Mutating a minibinder against a TetR-type helix-turn-helix protein

The target is an HTH tetR-type domain-containing protein from Actinomycetes, and the sequence used here may be just one domain of it. The binding site is a stretch of helices and loops near its N-terminus, and the binder is a minibinder of 71 residues.

Target sequence: MPRPKRPLITRDAIMRTALRLVDEHGPAALSTNRIAAELGVKGPSLYNHVSGRGEIIDGLRELLTADMDLDAAGLRPWTAACDRMARSYRASFAAHPRVVPLLISQPIQSPLVLAAYERVFAVLREAGWPEDDLMPMVRAMEYLAIGSVLDLATGTPEETERAFDIGLSAFIAGLERQLAERPG

Starting design: SILDRIYEAFGMTEEQLKKKYHVDPDPNFSDEERELAEGAYYLNKLEEDGDLSPEQRRAIRELKAEIERRR

Modelled complex:
């Protein structure tokens, strides 16, 4: 087996270093120079593993997605799956509120993250929702979660969580009514 | 340059490589840093993408070694 000729830097190490830097110093701290310095290498060395800032932000979303309870997509009825997954999504993002502005700044391209969406889509599709509604429904729940996390800058954790709880519960109940009233 | 050697060894233009392997160097890199970063990324992607001639494998090894020397 070939021996490594450089420090053992992995994509995972880059992403976890980036997460820590943003948690500790805010989104403006995300730079290849700072990540490289934390890892004891020069900026260009990161490009053995990543294509740049965009991939690093994708990796942060992957880390937050991996902390979610994705197995909740197996719960039934579909309203229970949505409830648990939305709460799990919020909890993961609330643990890293300073990462959120970075994540909303670019489209999702990670296959791992897209696969997580497909798990939710499968639940909604099974419940009878039309294909064109799947992403908008998920986005609406994400907006509630993201908004509640961003509100931590001015509200207490208890107030933001309560507001999310009220909004999510009303939204899911409204969706349940809409589905029951659909023709066909 | 590193990039010119990659273009020659793989028969690809800069435009072709950028189109195939989208890389986003830090805008604050010097010209030297950009060359090393892009070179490192392209060499790894070309190696991952497969079926290389013996000449291309040797070119990858030599150019990776040169990148390491220039850091």
């Amino acid at each position: 087996m070939p021996r490594p000729k450089r420090p053992l830097i992995t994509r995972d190490a880059i992403m976890r270093t980036a997460l820590r830097l943003v948690d500790e110093h805010g989104p403006a701290a995300l730079s290849t120079n700072r990540i490289a310095a934390e890892l004891g290498v020069k900026g260009p060395s990161l490009y053995n593993h990543v294509s740049g800032r965009g991939e690093i932000i994708d990796g942060l979303r992957e880390l937050l997605t991996a902390d979610m309870d994705l197995d909740a997509a197996g719960l039934r009825p579909w309203t229970a799956a949505c409830d648990r997954m939305a709460r799990s999504y919020r909890a993961s993002f609330a643990a890293h509120p300073r990462v959120v502005p970075l994540l909303i700044s670019q489209p999702i391209q990670s296959p791992l993250v897209l696969a997580a969406y497909e798990r939710v889509f499968a639940v909604l599709r099974e419940a009878g929702w039309p294909e064109d509604d799947l992403m908008p429904m998920v986005r609406a729940m994400e907006y509630l979660a993201i908004g509640s996390v961003l509100d931590l800058a001015t509200g207490t954790p208890e107030e933001t969580e309560r507001a999310f709880d009220i909004g999510l519960s009303a939204f899911i109940a409204g969706l349940e009514r809409q589905l029951a009233e659909r023709p066909g | 340059s590193i990039l010119d050697r990659i273009y020659e060894a793989f028969g690809m233009t800069e435009e072709q490589l950028k189109k195939k392997y989208h890389v986003d160097p830090d805008p604050n890199f010097s010209d030297e840093e950009r060359e090393l970063a892009e070179g490192a990324y392209y060499l790894n992607k070309l190696e991952e993408d497969g079926d290389l001639s013996p000449e291309q494998r040797r070119a990858i090894r030599e150019l990776k070694a040169e990148i390491e020397r220039r850091r």

All structures and changes in binding here are computed, not measured. At the start, a binder loop carrying Val23, Asp24, Asp26 and Phe29 lies against target Thr32, Gly43, Pro44, Tyr47 and Ser51. The binder's third helix runs across target Pro44, Tyr47, Asn48, Val50 and Ser51, and its last residue, Arg71, hydrogen-bonds to target Ser45. Every mutation is in the binder, and each trial is built on and compared with the running best.

Trial 1. With Leu36Ala, predicted binding comes out stronger than for the starting design. Leu36, in the third helix, only grazes target Pro44, whereas alanine rests against it. The shorter side chain may let the helix settle closer to the proline ring. Binder Asn44 loses its hydrogen bond to the backbone of target Asn48, but the net result is a gain, and Ala36 is carried forward.

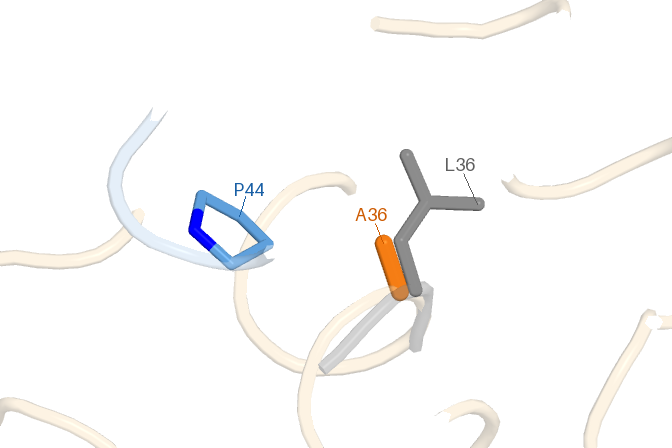
Leu36Ala beside target Pro44, with the old side chain in gray, the new one in orange and the target in blue. Dashes in these pictures mark polar contacts in a single prediction; a bond that most other predictions lack is treated as absent in the text.

Trial 2. The binder with Val23Leu and Ala37Trp is a far weaker predicted hit than the running best. Loop residue Val23 normally contacts target Tyr47 and Ser51, while Ala37, in the third helix, sits against target Pro44 and Tyr47. The mutant cannot be placed reliably on the target. Tryptophan probably overfills the space alanine occupies, though the two mutations cannot be judged separately. Both are dropped.

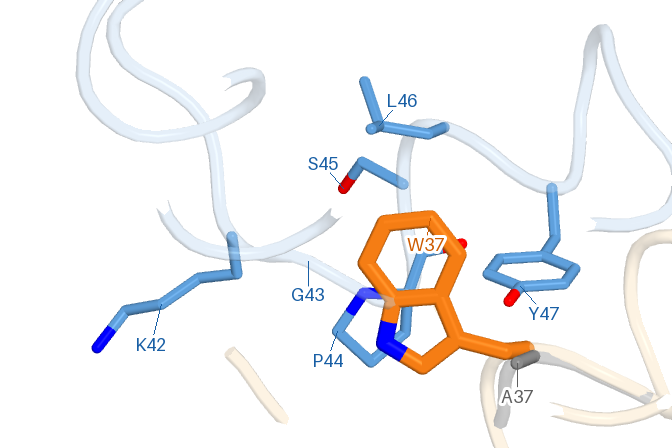
Ala37Trp, laid onto the earlier design's pose, with target residues Lys42 through Tyr47.

Trial 3. Honestly, the Glu33Leu and Ala37Val mutant looks like a large step backward in the prediction. Both original residues touch target Pro44 from neighboring turns of the third helix, and no dependable binding mode remains once they are replaced. Branched valine could crowd target Pro44 and Tyr47, but losing the glutamate may matter too. Neither is kept.

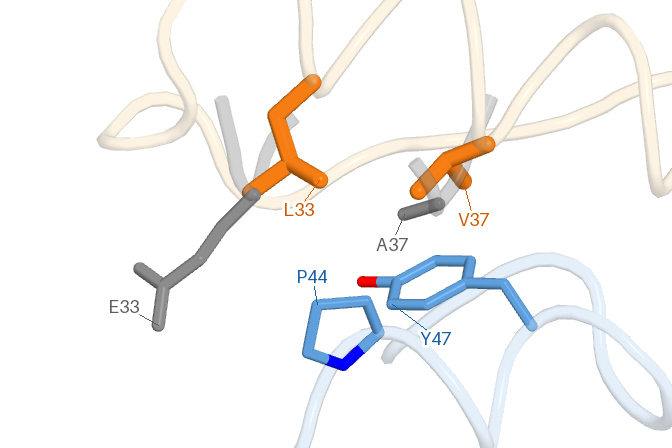
Glu33Leu and Ala37Val with target Pro44 and Tyr47.

Trial 4. The Asn44Ser variant is a keeper, predicted to bind the target better. Asn44, in the third helix, hydrogen-bonds to target Asn48; serine nestles against that residue and bonds to its backbone instead. Elsewhere, binder Ala40 gains contact with target Tyr47, binder Glu68 gains a hydrogen bond to target Ser45, and binder Arg71 is no longer near the like charge of target Arg6. A shorter polar side chain seems to improve the fit beyond its own position.

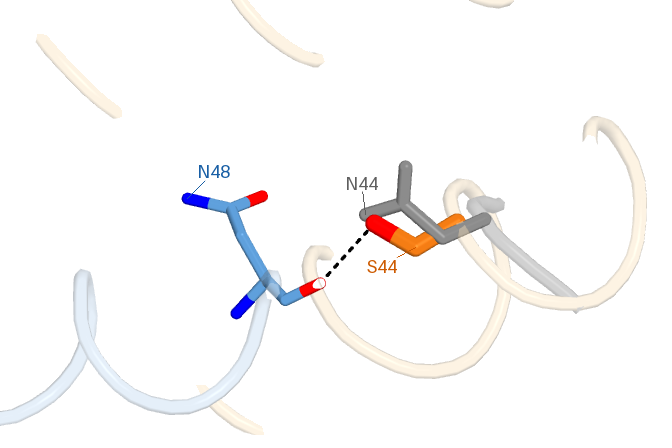
Asn44Ser next to target Asn48.

Trial 5. Val23Lys with Arg70Lys yields a binder expected to grip the target far less firmly than the running best. Val23 lies against target Tyr47 and Ser51, while Arg70, in the fourth helix, has no consistent target contact. The mutant's placement is uncertain. Swapping a compact nonpolar contact for a long, charged chain at position 23 is the likelier cause, although this trial does not isolate it. Both are discarded.

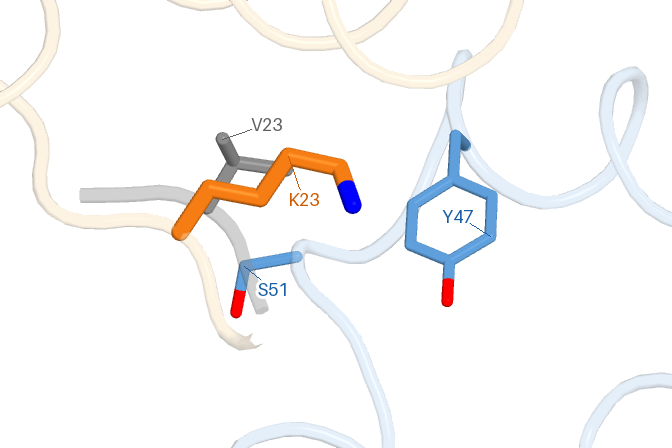
Val23Lys with target Tyr47 and Ser51.

Trial 6. Glu33Tyr renders the binder less potent in modelled binding. Tyrosine contacts target Pro44 just as glutamate does. Aromatic rings often stack well on proline, but no benefit appears here, and the contacts do not explain the loss. Glu33 stays.

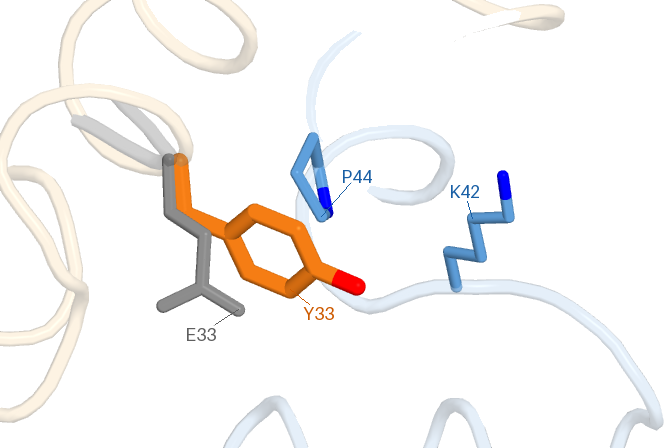
Glu33Tyr with target Lys42 and Pro44.

Trial 7. With Asp26Glu, computed binding comes out far weaker than for the running best. Asp26, in the binder loop, hydrogen-bonds to target Thr32 and, through its own backbone, to target Tyr47. Glutamate keeps both bonds, adds one to the Thr32 backbone and leans against target Ser31 and Thr32. These contacts alone would suggest a gain. Perhaps the extra methylene strains the loop or shifts it from its preferred position. Asp26 is retained.

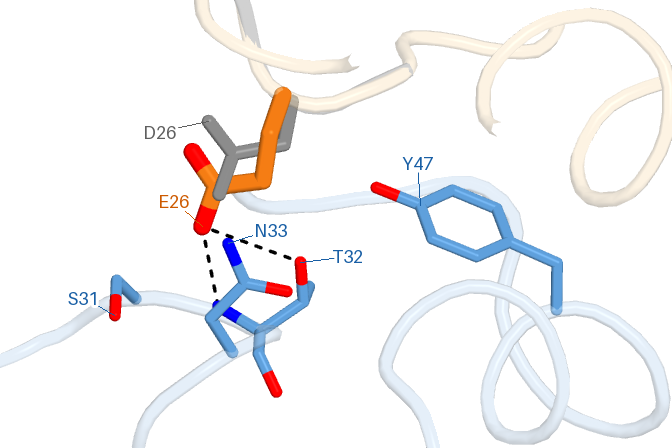
Asp26Glu among target Ser31, Thr32, Asn33 and Tyr47.

Trial 8. The binder with Ala40Trp and Ser44Thr is predicted to be a much weaker hit than the running best. At position 40 of the third helix, tryptophan touches target Tyr47 and Asn48, as alanine does. Threonine hydrogen-bonds to target Asn48 but lacks serine's backbone bond and close packing, and binder Glu68 loses its bond to target Ser45. Added bulk at either position may push the helix outward. Neither mutation is carried forward.

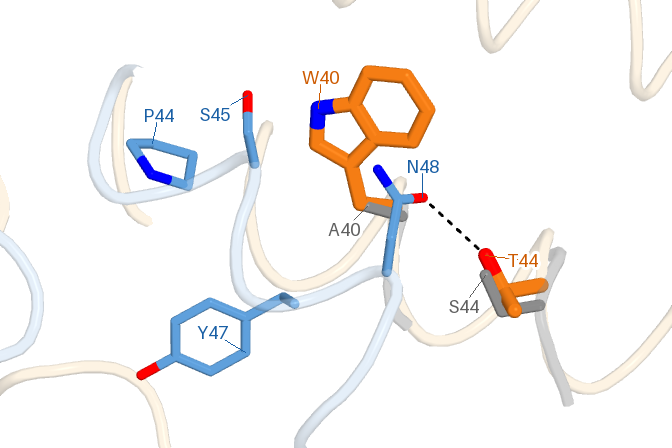
Ala40Trp and Ser44Thr with target Pro44, Ser45, Tyr47 and Asn48.

Trial 9. The Asp26Gln mutant honestly looks like a major setback for predicted binding. Where aspartate ties the loop to target Thr32 and Tyr47, glutamine leaves no trustworthy model of the complex. Glutamine and glutamate differ in charge, yet both are a carbon longer than aspartate and both fare badly, which suggests that length matters here. Asp26 stays.

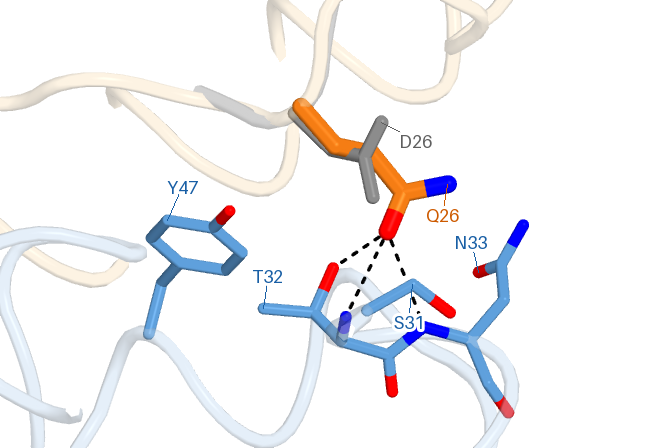
Asp26Gln among target Ser31, Thr32, Asn33 and Tyr47.

Trial 10. The variant with Ala40Gly and Glu68Asp is one to drop, as it is predicted to bind worse. Ala40 fits against target Tyr47 and Asn48, and Glu68 reaches from the fourth helix to hydrogen-bond with target Ser45 and Asn48. Each shorter replacement only brushes those partners. Lost reach is a plausible explanation at both positions, and their shares of the loss are unknown.

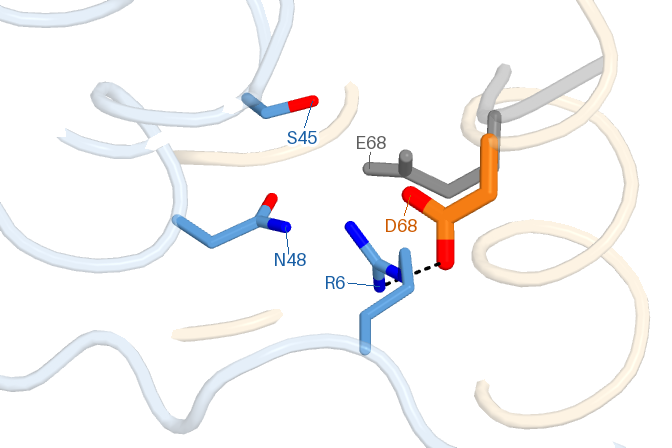
Glu68Asp with target Arg6, Ser45 and Asn48.

Trial 11. Ala40Glu with Arg70Tyr yields a binder that, as modelled, grips the target less firmly than the running best. Glutamate keeps the contacts with target Tyr47 and Asn48, and position 70 still makes no lasting contact. Binder Ser44 and Lys64 gain hydrogen bonds to target Asn48. However, the backbone bond between binder Tyr41 and target Tyr47 disappears, as does the bond from binder Glu68 to target Ser45. The new bonds apparently do not repay those losses, and both mutations are dropped.

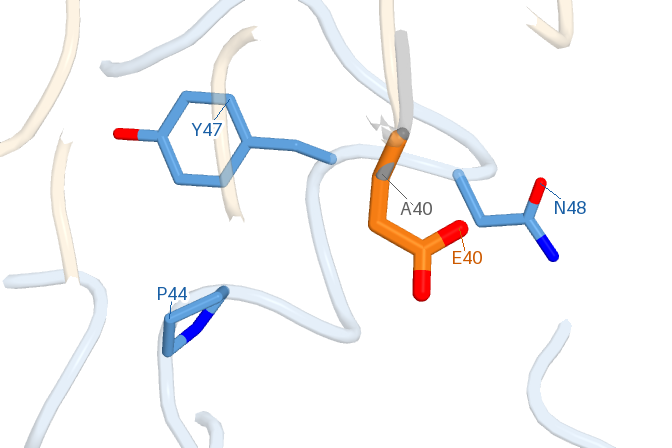
Ala40Glu with target Pro44, Tyr47 and Asn48.

Trial 12. Ala37Gly renders the binder far less potent in predicted binding. Alanine's methyl group tucks against target Pro44 and Tyr47, which glycine hardly reaches. Glycine also tends to destabilize helices, so both lost packing and added flexibility could contribute. This single mutation shows that position 37 matters in its own right, and Ala37 stays.

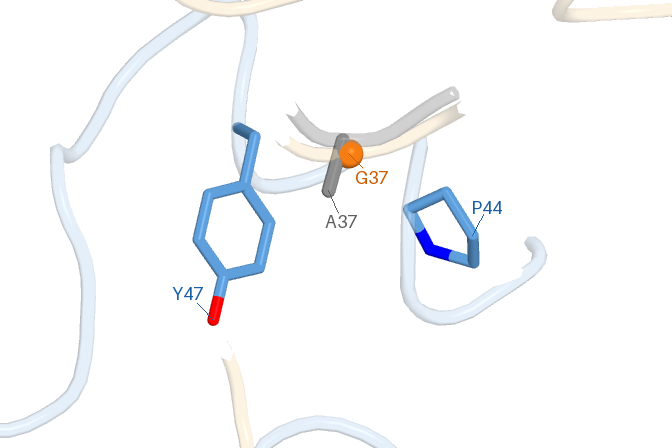
Ala37Gly beside target Pro44 and Tyr47.

Trial 13. With Tyr41Phe and Arg71Leu, predicted binding comes out stronger than for the running best. In the third helix, phenylalanine preserves tyrosine's backbone bond to target Tyr47 and its packing against target Tyr47, Val50 and Ser51, so the hydroxyl looks dispensable. At the binder's C-terminus, Arg71 sits near another positive charge, target Lys42, whereas leucine lies against Lys42 and Pro44. Trading repulsion for nonpolar contact is a plausible source of the gain, but neither mutation is tested alone. Both are carried forward.

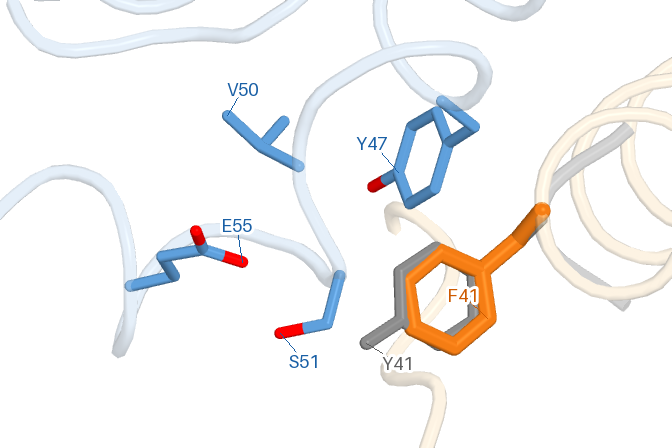
Tyr41Phe with target Tyr47, Val50, Ser51 and Glu55.

Trial 14. The binder with Phe29Tyr and Ala37Arg is a far weaker computed hit than the running best. Loop residue Phe29 covers target Thr32, Gly43, Pro44 and Tyr47, sharing the last two with binder Ala37. No convincing arrangement emerges for the mutant. Arginine probably cannot fit where alanine sits, in line with the tryptophan and valine trials, though burying a new hydroxyl at position 29 could also be costly. Both are discarded.

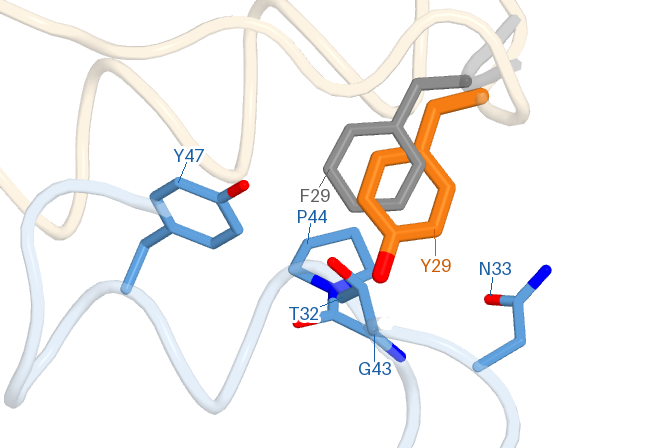
Phe29Tyr, laid onto the earlier design's pose, with target Thr32, Asn33, Gly43, Pro44 and Tyr47.

Trial 15. Honestly, the Ala36Arg mutant looks like a step backward in predicted binding. Arginine still touches target Pro44, so the contacts offer no clear cause. Since leucine also does worse than alanine here, a small side chain seems to suit this close approach to the proline. Ala36 stays.

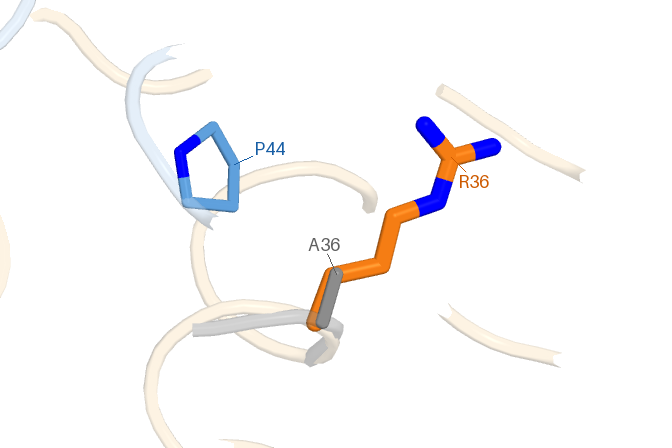
Ala36Arg beside target Pro44.

Trial 16. The Leu71Ile variant shows no real gain or loss in predicted binding. Isoleucine meets target Lys42 and Pro44 as leucine does, suggesting that the end of the chain accepts either nonpolar shape. The running best keeps Leu71.

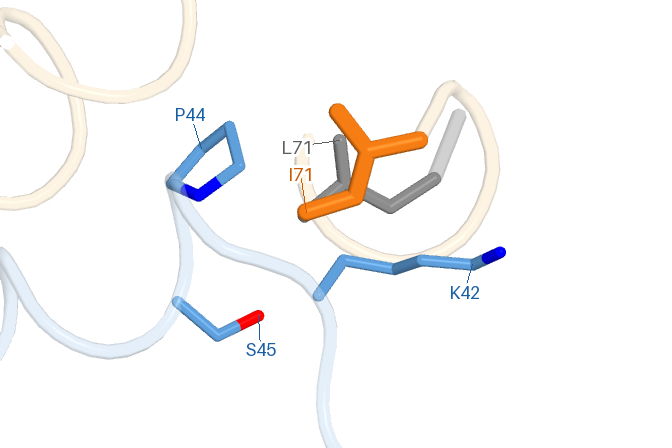
Leu71Ile with target Lys42, Pro44 and Ser45.

The best design overall is the one from trial 13, carrying Leu36Ala, Tyr41Phe, Asn44Ser and Arg71Leu. It is predicted to bind far better than the starting design, and its interface is modelled with confidence.

Final design: SILDRIYEAFGMTEEQLKKKYHVDPDPNFSDEEREAAEGAFYLSKLEEDGDLSPEQRRAIRELKAEIERRL

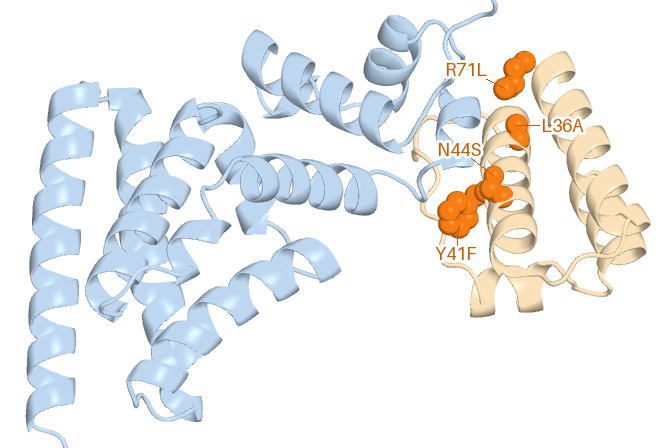
The whole final complex, with the target in pale blue, the binder in pale orange and the side chains that differ from the start as orange spheres.

The predictions favor a binder that fits closely around target Pro44, Tyr47 and Asn48, using a helix face of small side chains. Alanine does best among the residues tried at binder positions 36, 37 and 40, although position 40 is only ever changed alongside another. A short serine at position 44 bonds to the backbone of target Asn48, an aromatic ring at 41 covers target Tyr47, Val50 and Ser51, and glutamate is preferred to tyrosine at 33.

In the binder loop, the favored design keeps compact Val23, the backbone bonds from Asp24 to target Tyr47 and Ser51, the short reach of Asp26 to target Thr32, and the ring of Phe29. Toward the C-terminus, it has a glutamate at 68 long enough to reach target Ser45, and leucine or isoleucine at 71 against target Lys42 and Pro44.

The predictions argue against lengthening Asp26, enlarging Ala36 or trimming Ala37 to glycine. On the less direct evidence of paired mutations, they also disfavor bulk at binder positions 37 and 40, glycine at 40, lysine at 23 and a positive charge beside target Lys42. Extra hydrogen bonds do not by themselves improve predicted binding at this site, where a close fit appears to count for more.